Substitutions in a minibinder against an FMN-binding protein

The target is an FMN-binding protein from Pseudomonadota, or possibly one domain of it. The site spans strands, loops and neighbouring helices, mixing exposed hydrophobic side chains with several arginines.

Target sequence: MRLGRFVLAAILSMAAFLAHGEDYLDRESFLALAFGDEQPAMQTLWLTKESRSAAQEAVGLQPRGLRMRYWQVGTRTAWILEDIGKEKPITLGVVVCGDQIERVEVLAFRESRGWEIRYPFFTSQFSGLHLADDGYLSEPIDGITGATLSVRAVERVARLALWLDHRVQG

Starting binder, 64 residues: RSVLRELARIYGPRVVREFMEEVEEIRAARGLRIVDLDDDDELDEPELAAFFMVWLEEYRRRQQ

Structure prediction before any mutation:
């Protein structure tokens, strides 16, 4: 019993060490933060050439792929999106309600620098923001020294999520 | 037996060909940045039909 528990703990520690990158929050937990006990419906937004052109014009960004999937209850939408900070993807969750960001969460971070974007002193700055007419966030975001590329990635994802929400609220 | 053959029978092979050309343009656009968590370019037959119907509405507008 005692010896087997040491071997199991060592194996689990080695597995955690070998799993490169940092997974902070899984999809189920993020959706629970977004919707509580409500049961979100998964939806699909199909991305045509027209919709990509609209995104480029509005926010200067084009989403990749043939579709964007999201979760929705009423007017609240949740988006799990990836963008590259410096060299590796950052997985972000964004909750939009009432044309405003309600919550930003970092679900996974895979680089050696810039992990500070996960902390509330940074992510809480997005709460309550909307897209201005020029396609930027309604208020500036205070950056993080040494994490400029990661900060910009979160800003891009936040702006696109607001645009995506507006697109599906028709 | 593919859904594309059935769509071509209903809407014409030329229309379906133009649709697939746009799909391939989107797939080839590797410089685009933000993707959803489960992004892949594989669509099953119901998904392909759903995307085609959204695309067809835009296509008909362009023909006016």
């Amino acid at each position: 019993m005692r010896l087997g528990r040491f071997v199991l703990a060592a194996i689990l520690s080695m597995a955690a060490f070998l799993a490169h990158g940092e997974d902070y929050l899984d999809r189920e937990s993020f959706l629970a933060l977004a919707f509580g006990d409500e049961q979100p419906a998964m939806q699909t937004l199909w991305l045509t050439k027209e919709s990509r052109s609209a995104a480029q014009e509005a926010v200067g960004l084009q989403p990749r792929g043939l579709r964007m999937r999201y979760w929705q209850v009423g007017t609240r939408t949740a988006w799990i999106l990836e963008d590259i900070g410096k060299e590796k993807p950052i997985t972000l969750g964004v909750v939009v309600c009432g044309d405003q960001i309600e919550r930003v969460e970092v679900l996974a971070f895979r680089e050696s620098r810039g992990w500070e974007i996960r902390y509330p002193f940074f992510t809480s700055q997005f709460s309550g923001l909307h897209l201005a007419d020029d396609g930027y966030l309604s208020e500036p975001i205070d950056g993080i020294t040494g994490a400029t590329l990661s900060v910009r990635a979160v800003e891009r994802v936040a702006r696109l999520a607001l645009w995506l929400d507006h697109r599906v609220q028709g | 037996r593919s859904v594309l053959r059935e769509l071509a029978r209903i809407y014409g092979p030329r229309v379906v060909r133009e649709f697939m050309e746009e799909v391939e343009e989107i797939r080839a656009a590797r410089g685009l940045r933000i993707v959803d968590l489960d992004d892949d370019d594989e669509l099953d037959e119901p998904e392909l039909a759903a995307f085609f119907m959204v695309w067809l509405e835009e296509y008909r507008r362009r023909q006016q």

The binder's second and third helices lie against target Trp46 and Leu66, while the long loop between them runs past target Arg64, Arg69 and the strand around Glu82. All structures and binding outcomes here are computed predictions, plausible but unmeasured. Each design is made from and compared with the reference, the best design so far.

1. Alanine 29 goes to serine and aspartate 36 to glutamine, both in the binder's loop. Ala29 has no steady partner; Asp36 touches target Met68 and holds Arg69 by a salt bridge and a hydrogen bond to its backbone. With both applied, binding should stay about the same. Ser29 grazes target Arg64, and Gln36 adds contacts with target Ile80 and Leu81, but binder Leu37 lets go of Ile80. Gains and losses may cancel.

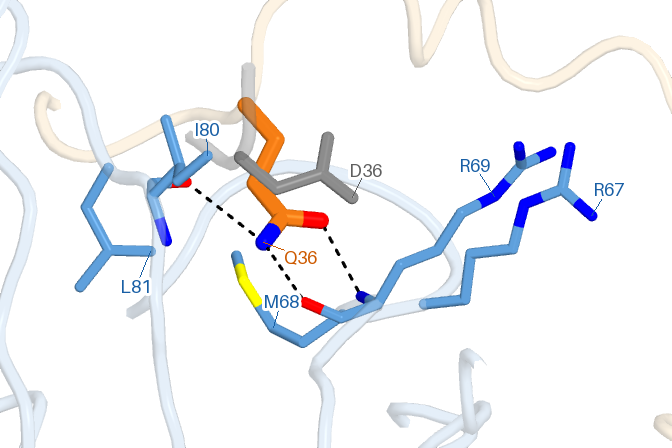
Aspartate 36 to glutamine, with the old side chain gray, the new one orange, and target residues including Arg69 and Ile80 blue. Throughout, dashed lines are the polar contacts of just the one model drawn; the description keeps to bonds found in a majority of the models.

2. Aspartate 36 to glutamine is paired with phenylalanine 51 to proline. Phe51, in the third helix, rests against target Trp46, Leu47, Thr48 and Leu66. If the binder takes on both, engagement will likely be impaired. No reliable pose emerges. Proline may disturb the helix as well as removing the ring, though its effect is not isolated.

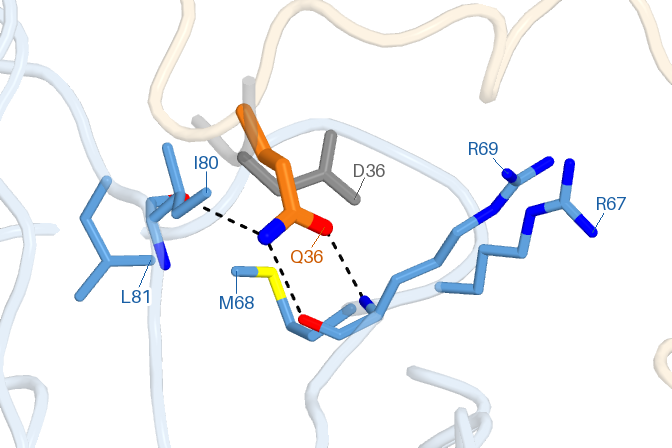
Aspartate 36 to glutamine beside target Met68, Arg69 and Leu81.

3. Aspartate 36 goes to tryptophan and glutamate 47 to leucine. Glu47, in the third helix, touches target Trp46 and pairs with Arg67. The predicted advantage lies with the reference, by a wide margin. The variant cannot be placed with confidence; plausibly, replacing acids with hydrophobic bulk suits target Arg67 and Arg69 poorly.

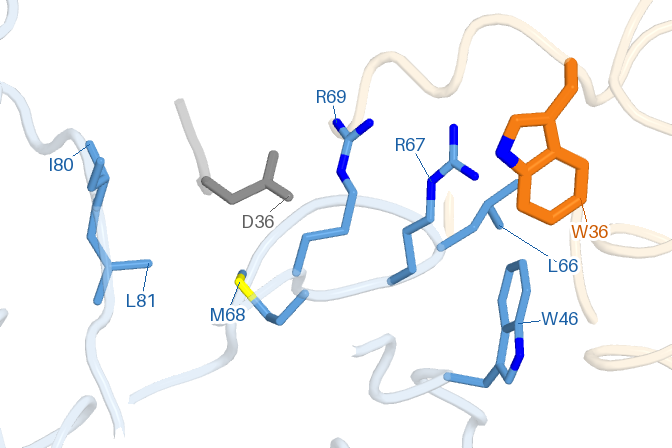
Aspartate 36 to tryptophan, laid onto the reference pose near target Arg67, Met68 and Arg69.

4. In the loop, valine 35 goes to threonine and leucine 37 to proline. Val35 touches target Arg64 and pairs backbone to backbone with Glu82; Leu37 pairs likewise with target Ile80. For this variant, binding probably improves, and it becomes the reference. Thr35 keeps valine's contacts, while Pro37 gives up the backbone bond and lies across target Ile80, Leu81 and Glu82. Binder Asp39 and Glu58 gain salt bridges to target Arg67 and Arg167, and binder Asp36 loses its own. Proline may steady the loop, but the credit cannot be divided.

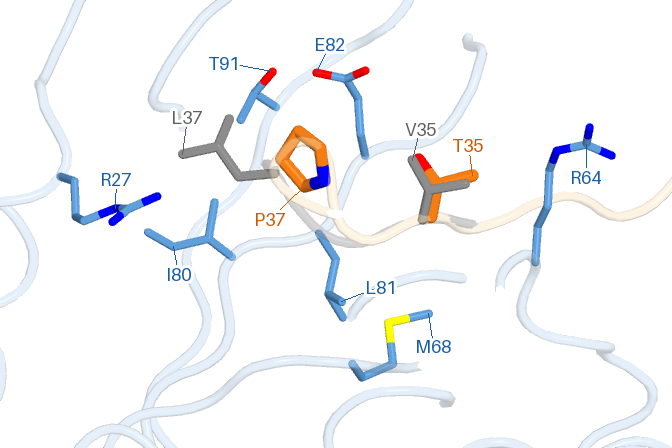
Valine 35 to threonine and leucine 37 to proline, with target Arg64, Ile80 and Glu82.

5. Aspartate 36 goes to glutamine and, in the third helix, tryptophan 55 to leucine. Asp36 now bonds only to the backbone of target Arg69, and Trp55 brushes target Thr48. The prediction is weaker binding than the reference. Gln36 reaches target Ile80 and Leu81; Leu55 settles on target Thr48, which binder Phe51 no longer touches. Disturbed packing around the helix may be the cost.

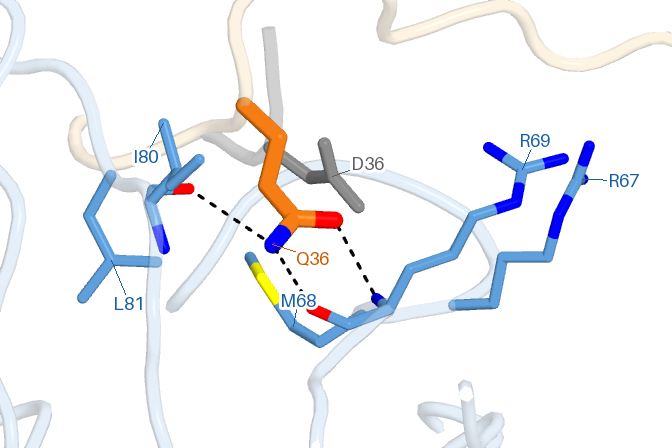
Aspartate 36 to glutamine near target Arg69, Ile80 and Leu81.

6. Phenylalanine 51 to alanine removes the ring from the target's Trp46 and Leu66 patch. This is expected to weaken binding greatly. Ala51 reaches only Trp46, and binder Glu22 and Glu25 lose their polar links to target Lys49. The ring probably helps seat both helices.

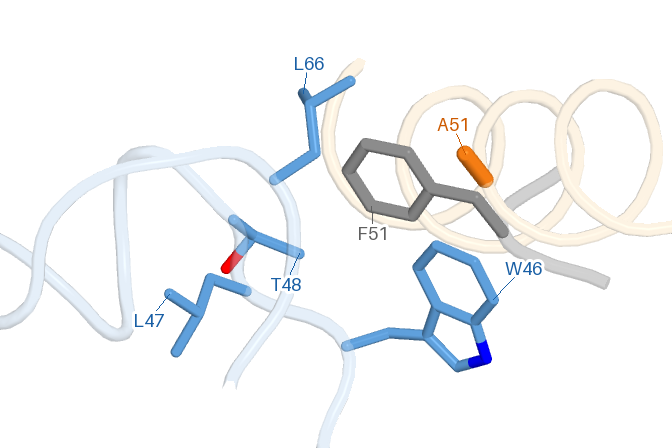
Phenylalanine 51 to alanine, with target Trp46, Leu47, Thr48 and Leu66.

7. Valine 23, which touches target Leu66 from the second helix, goes to tyrosine. When this substitution is applied, binding should weaken. Tyr23 still meets Leu66, so the contacts do not explain the loss; the ring may be too large for the space.

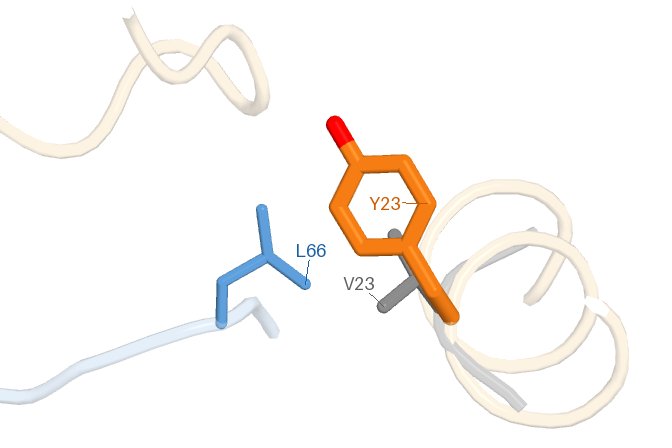
Valine 23 to tyrosine beside target Leu66.

8. Isoleucine 26 goes to leucine, a turn further along, where it meets target Thr48, Arg52 and Leu66. If the binder takes this on, engagement will likely suffer. Leu26 has the same partners, leaving no evident cause, although its different branching may fit less snugly.

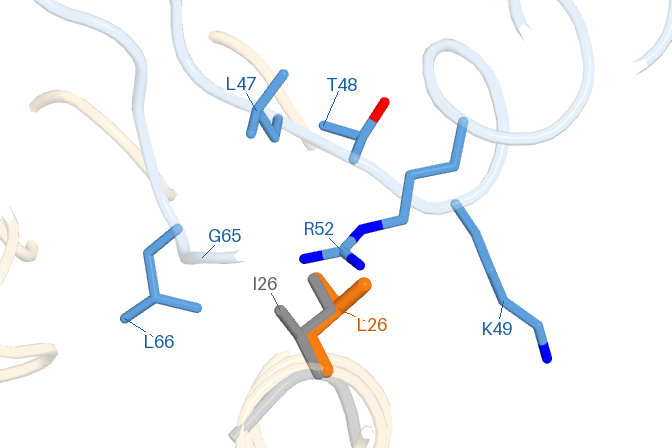
Isoleucine 26 to leucine among target Thr48, Arg52 and Leu66.

9. Arginine 33 goes to tyrosine. This loop arginine bonds to the backbone of target Gln62 and forms a salt bridge with Asp83, but sits near the target's like-charged Arg156. Against the reference, predicted binding is a tie. Tyr33 hydrogen-bonds to target Arg52 and leans on Gln62 and Arg64. These contacts and relief from repulsion may offset the lost bridge.

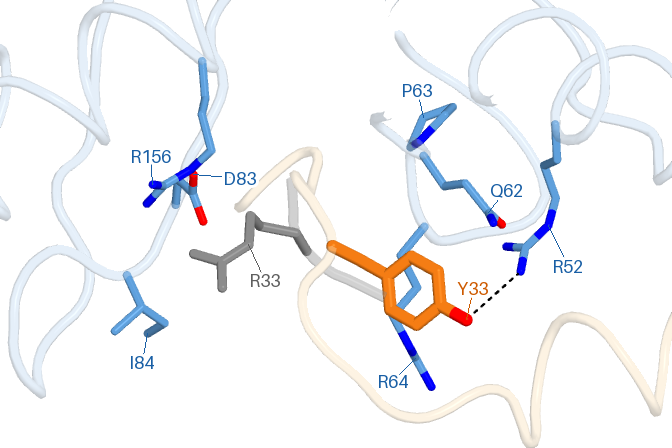
Arginine 33 to tyrosine, with target Arg52, Gln62, Asp83 and Arg156.

10. Leucine 32 and phenylalanine 51 both go to tyrosine. Leu32, in the loop, lies against target Gln62 and Arg64, while Phe51 covers the Trp46 patch. For this variant, binding probably deteriorates. Tyr51 keeps the ring's contacts and adds a hydrogen bond to the backbone of target Leu47, whereas Tyr32 finds no stable partner. Either lost loop packing or the cost of burying a hydroxyl could be responsible.

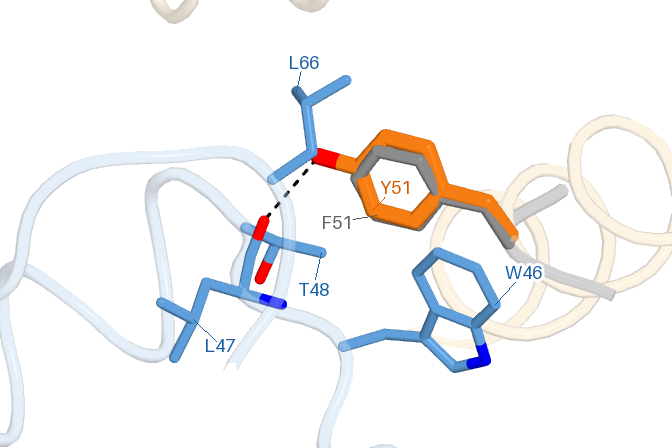
Phenylalanine 51 to tyrosine beside target Trp46, Leu47 and Leu66.

11. Aspartate 39 goes to glycine and phenylalanine 51 to proline. Asp39 forms a salt bridge from the loop to target Arg67. The prediction is much weaker binding than the reference. Gly39 holds Arg67 only through its backbone, Pro51 touches only target Trp46, and binder Glu47 loses both those partners. This fits a need for the ring, though a looser loop may contribute.

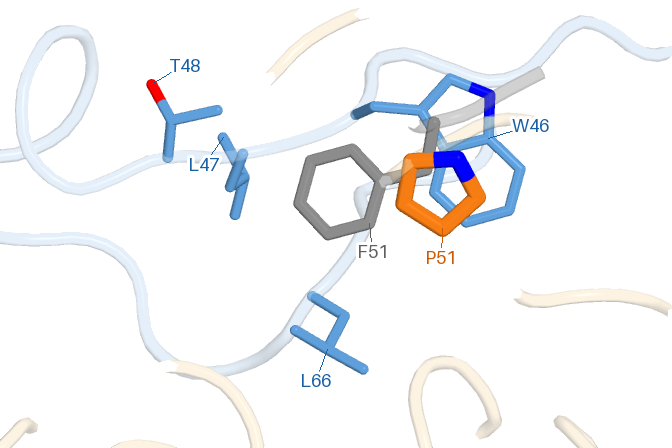
Phenylalanine 51 to proline near target Trp46, Thr48 and Leu66.

12. Leucine 32, against target Gln62 and Arg64, goes to phenylalanine. This is expected to leave binding much as it is. Phe32 keeps both partners and adds target Arg52, suggesting room for a ring but little reward for one.

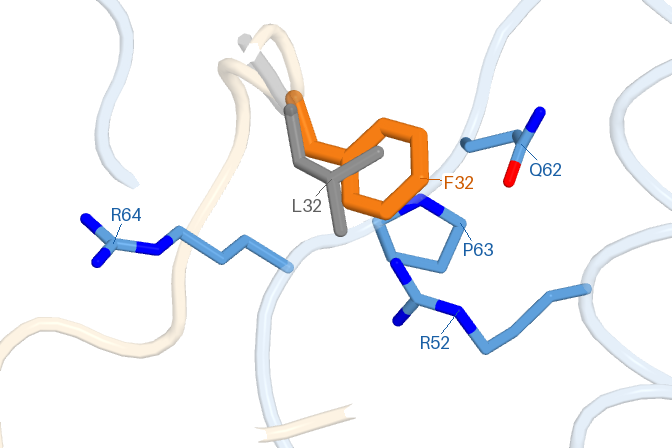
Leucine 32 to phenylalanine, with target Arg52, Gln62 and Arg64.

13. In the loop, isoleucine 34 goes to arginine and leucine 43 to tryptophan. Ile34 pairs with the backbone of target Arg64 and nestles among Leu81, Asp83, Arg156, Val157 and Leu160; Leu43 touches target Trp46 and Leu66. The reference has a large predicted advantage, and the variant has no dependable pose. A charge in a largely hydrophobic pocket beside Arg156 is probably costly, and tryptophan may crowd the other patch.

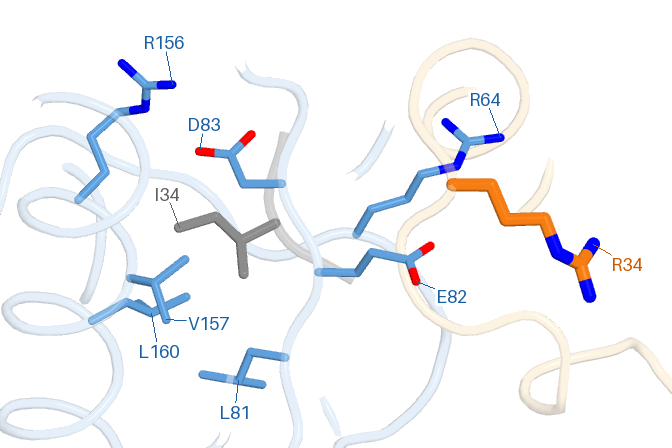
Isoleucine 34 to arginine, laid onto the reference pose among target Leu81, Arg156, Val157 and Leu160.

14. Aspartate 36, bonded to the backbone of target Arg69, goes to glutamine on its own. With this substitution, engagement will likely be enhanced, and the design becomes the reference. Gln36 keeps that bond, adds another to the backbone of target Ile80, and lies against Met68, Arg69 and Leu81. The longer, neutral amide seems to bridge the two strands. Its earlier companions or the earlier loop presumably masked the benefit; design 5 differs from this one only by Leu55, which implicates that substitution.

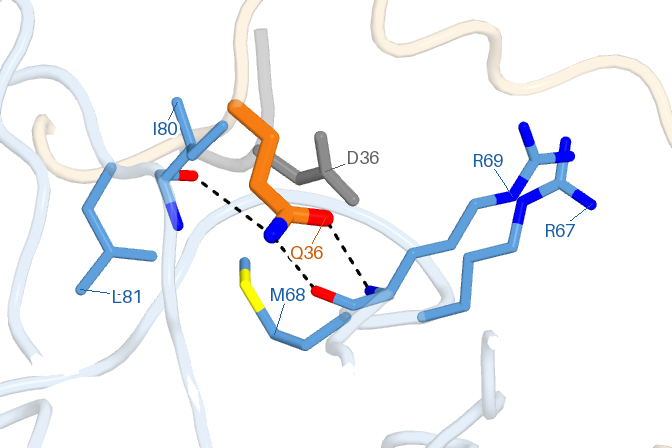
Aspartate 36 to glutamine, with target Met68, Arg69, Ile80 and Leu81.

15. Phenylalanine 51, still covering the target's Trp46 patch, goes to alanine in the new reference. The predicted advantage goes to the reference. Ala51 again reaches only Trp46, and the polar links to target Lys49 disappear. The revised loop apparently cannot make up for the ring.

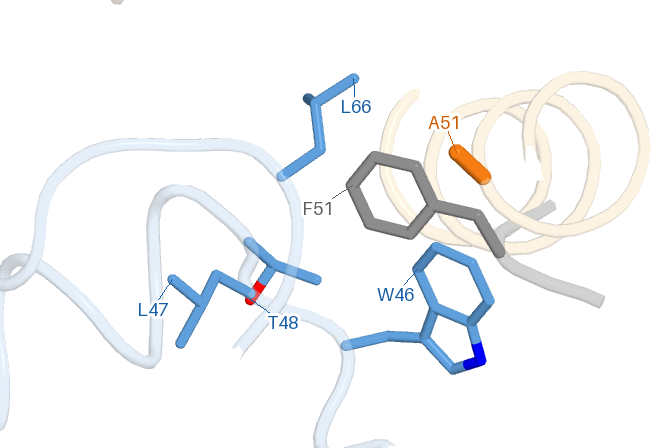
Phenylalanine 51 to alanine beside target Trp46, Thr48 and Leu66.

16. Aspartate 41, a loop residue that skims target Gly65 and Leu66, goes to threonine. For this variant, binding probably stays about the same. Thr41 only grazes Leu66, so the position seems peripheral.

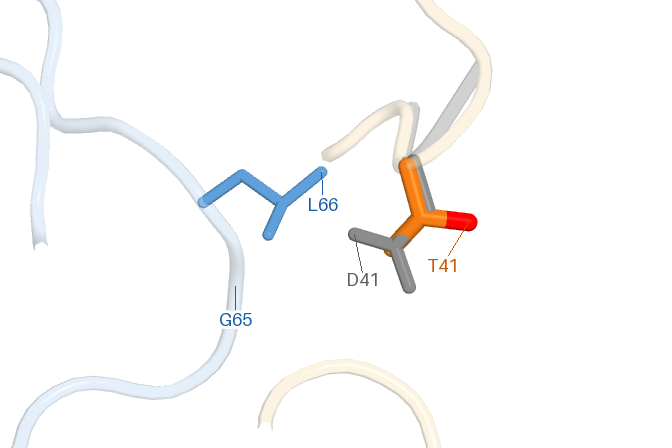
Aspartate 41 to threonine near target Gly65 and Leu66.

The best overall is design 14, carrying valine 35 to threonine, aspartate 36 to glutamine and leucine 37 to proline. It is predicted to bind far better than the start, with a confidently modelled interface.

Final sequence: RSVLRELARIYGPRVVREFMEEVEEIRAARGLRITQPDDDDELDEPELAAFFMVWLEEYRRRQQ

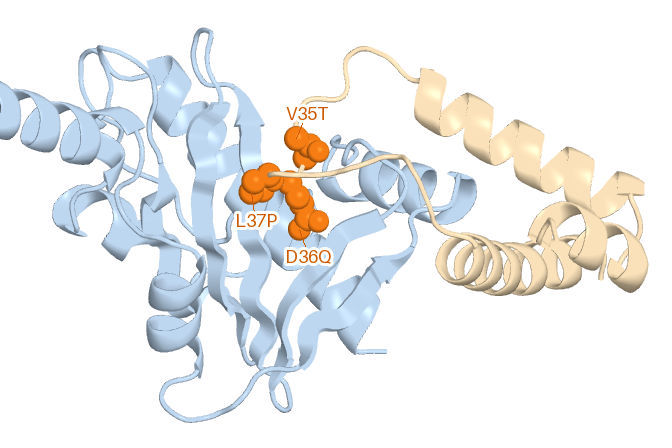
The final complex, with the target pale blue, the binder pale orange and side chains that differ from the start as orange spheres.

The predictions favor a binder that covers target Trp46 and Leu66 with closely fitted hydrophobic side chains: a ring at binder position 51, supported by the branched Val23 and Ile26, with Trp55 retained. Binder Leu43 joins that patch and Ile34 fills the pocket by target Val157 and Leu160, although they were only changed together. Along the target's strands, the favored loop has a neutral hydrogen-bonding Gln36 between Thr35 and Pro37. Binder acids meet target Lys49, Arg67, Arg69 and Arg167 around these contacts, while binder positions 32, 33 and 41 each tolerate a substitution without gain. The predictions disfavor alanine or proline at 51, tyrosine at 23, leucine at 26 or 55 and, less certainly, charge at 34, tryptophan at 36 or 43, and loss of the acid at 47.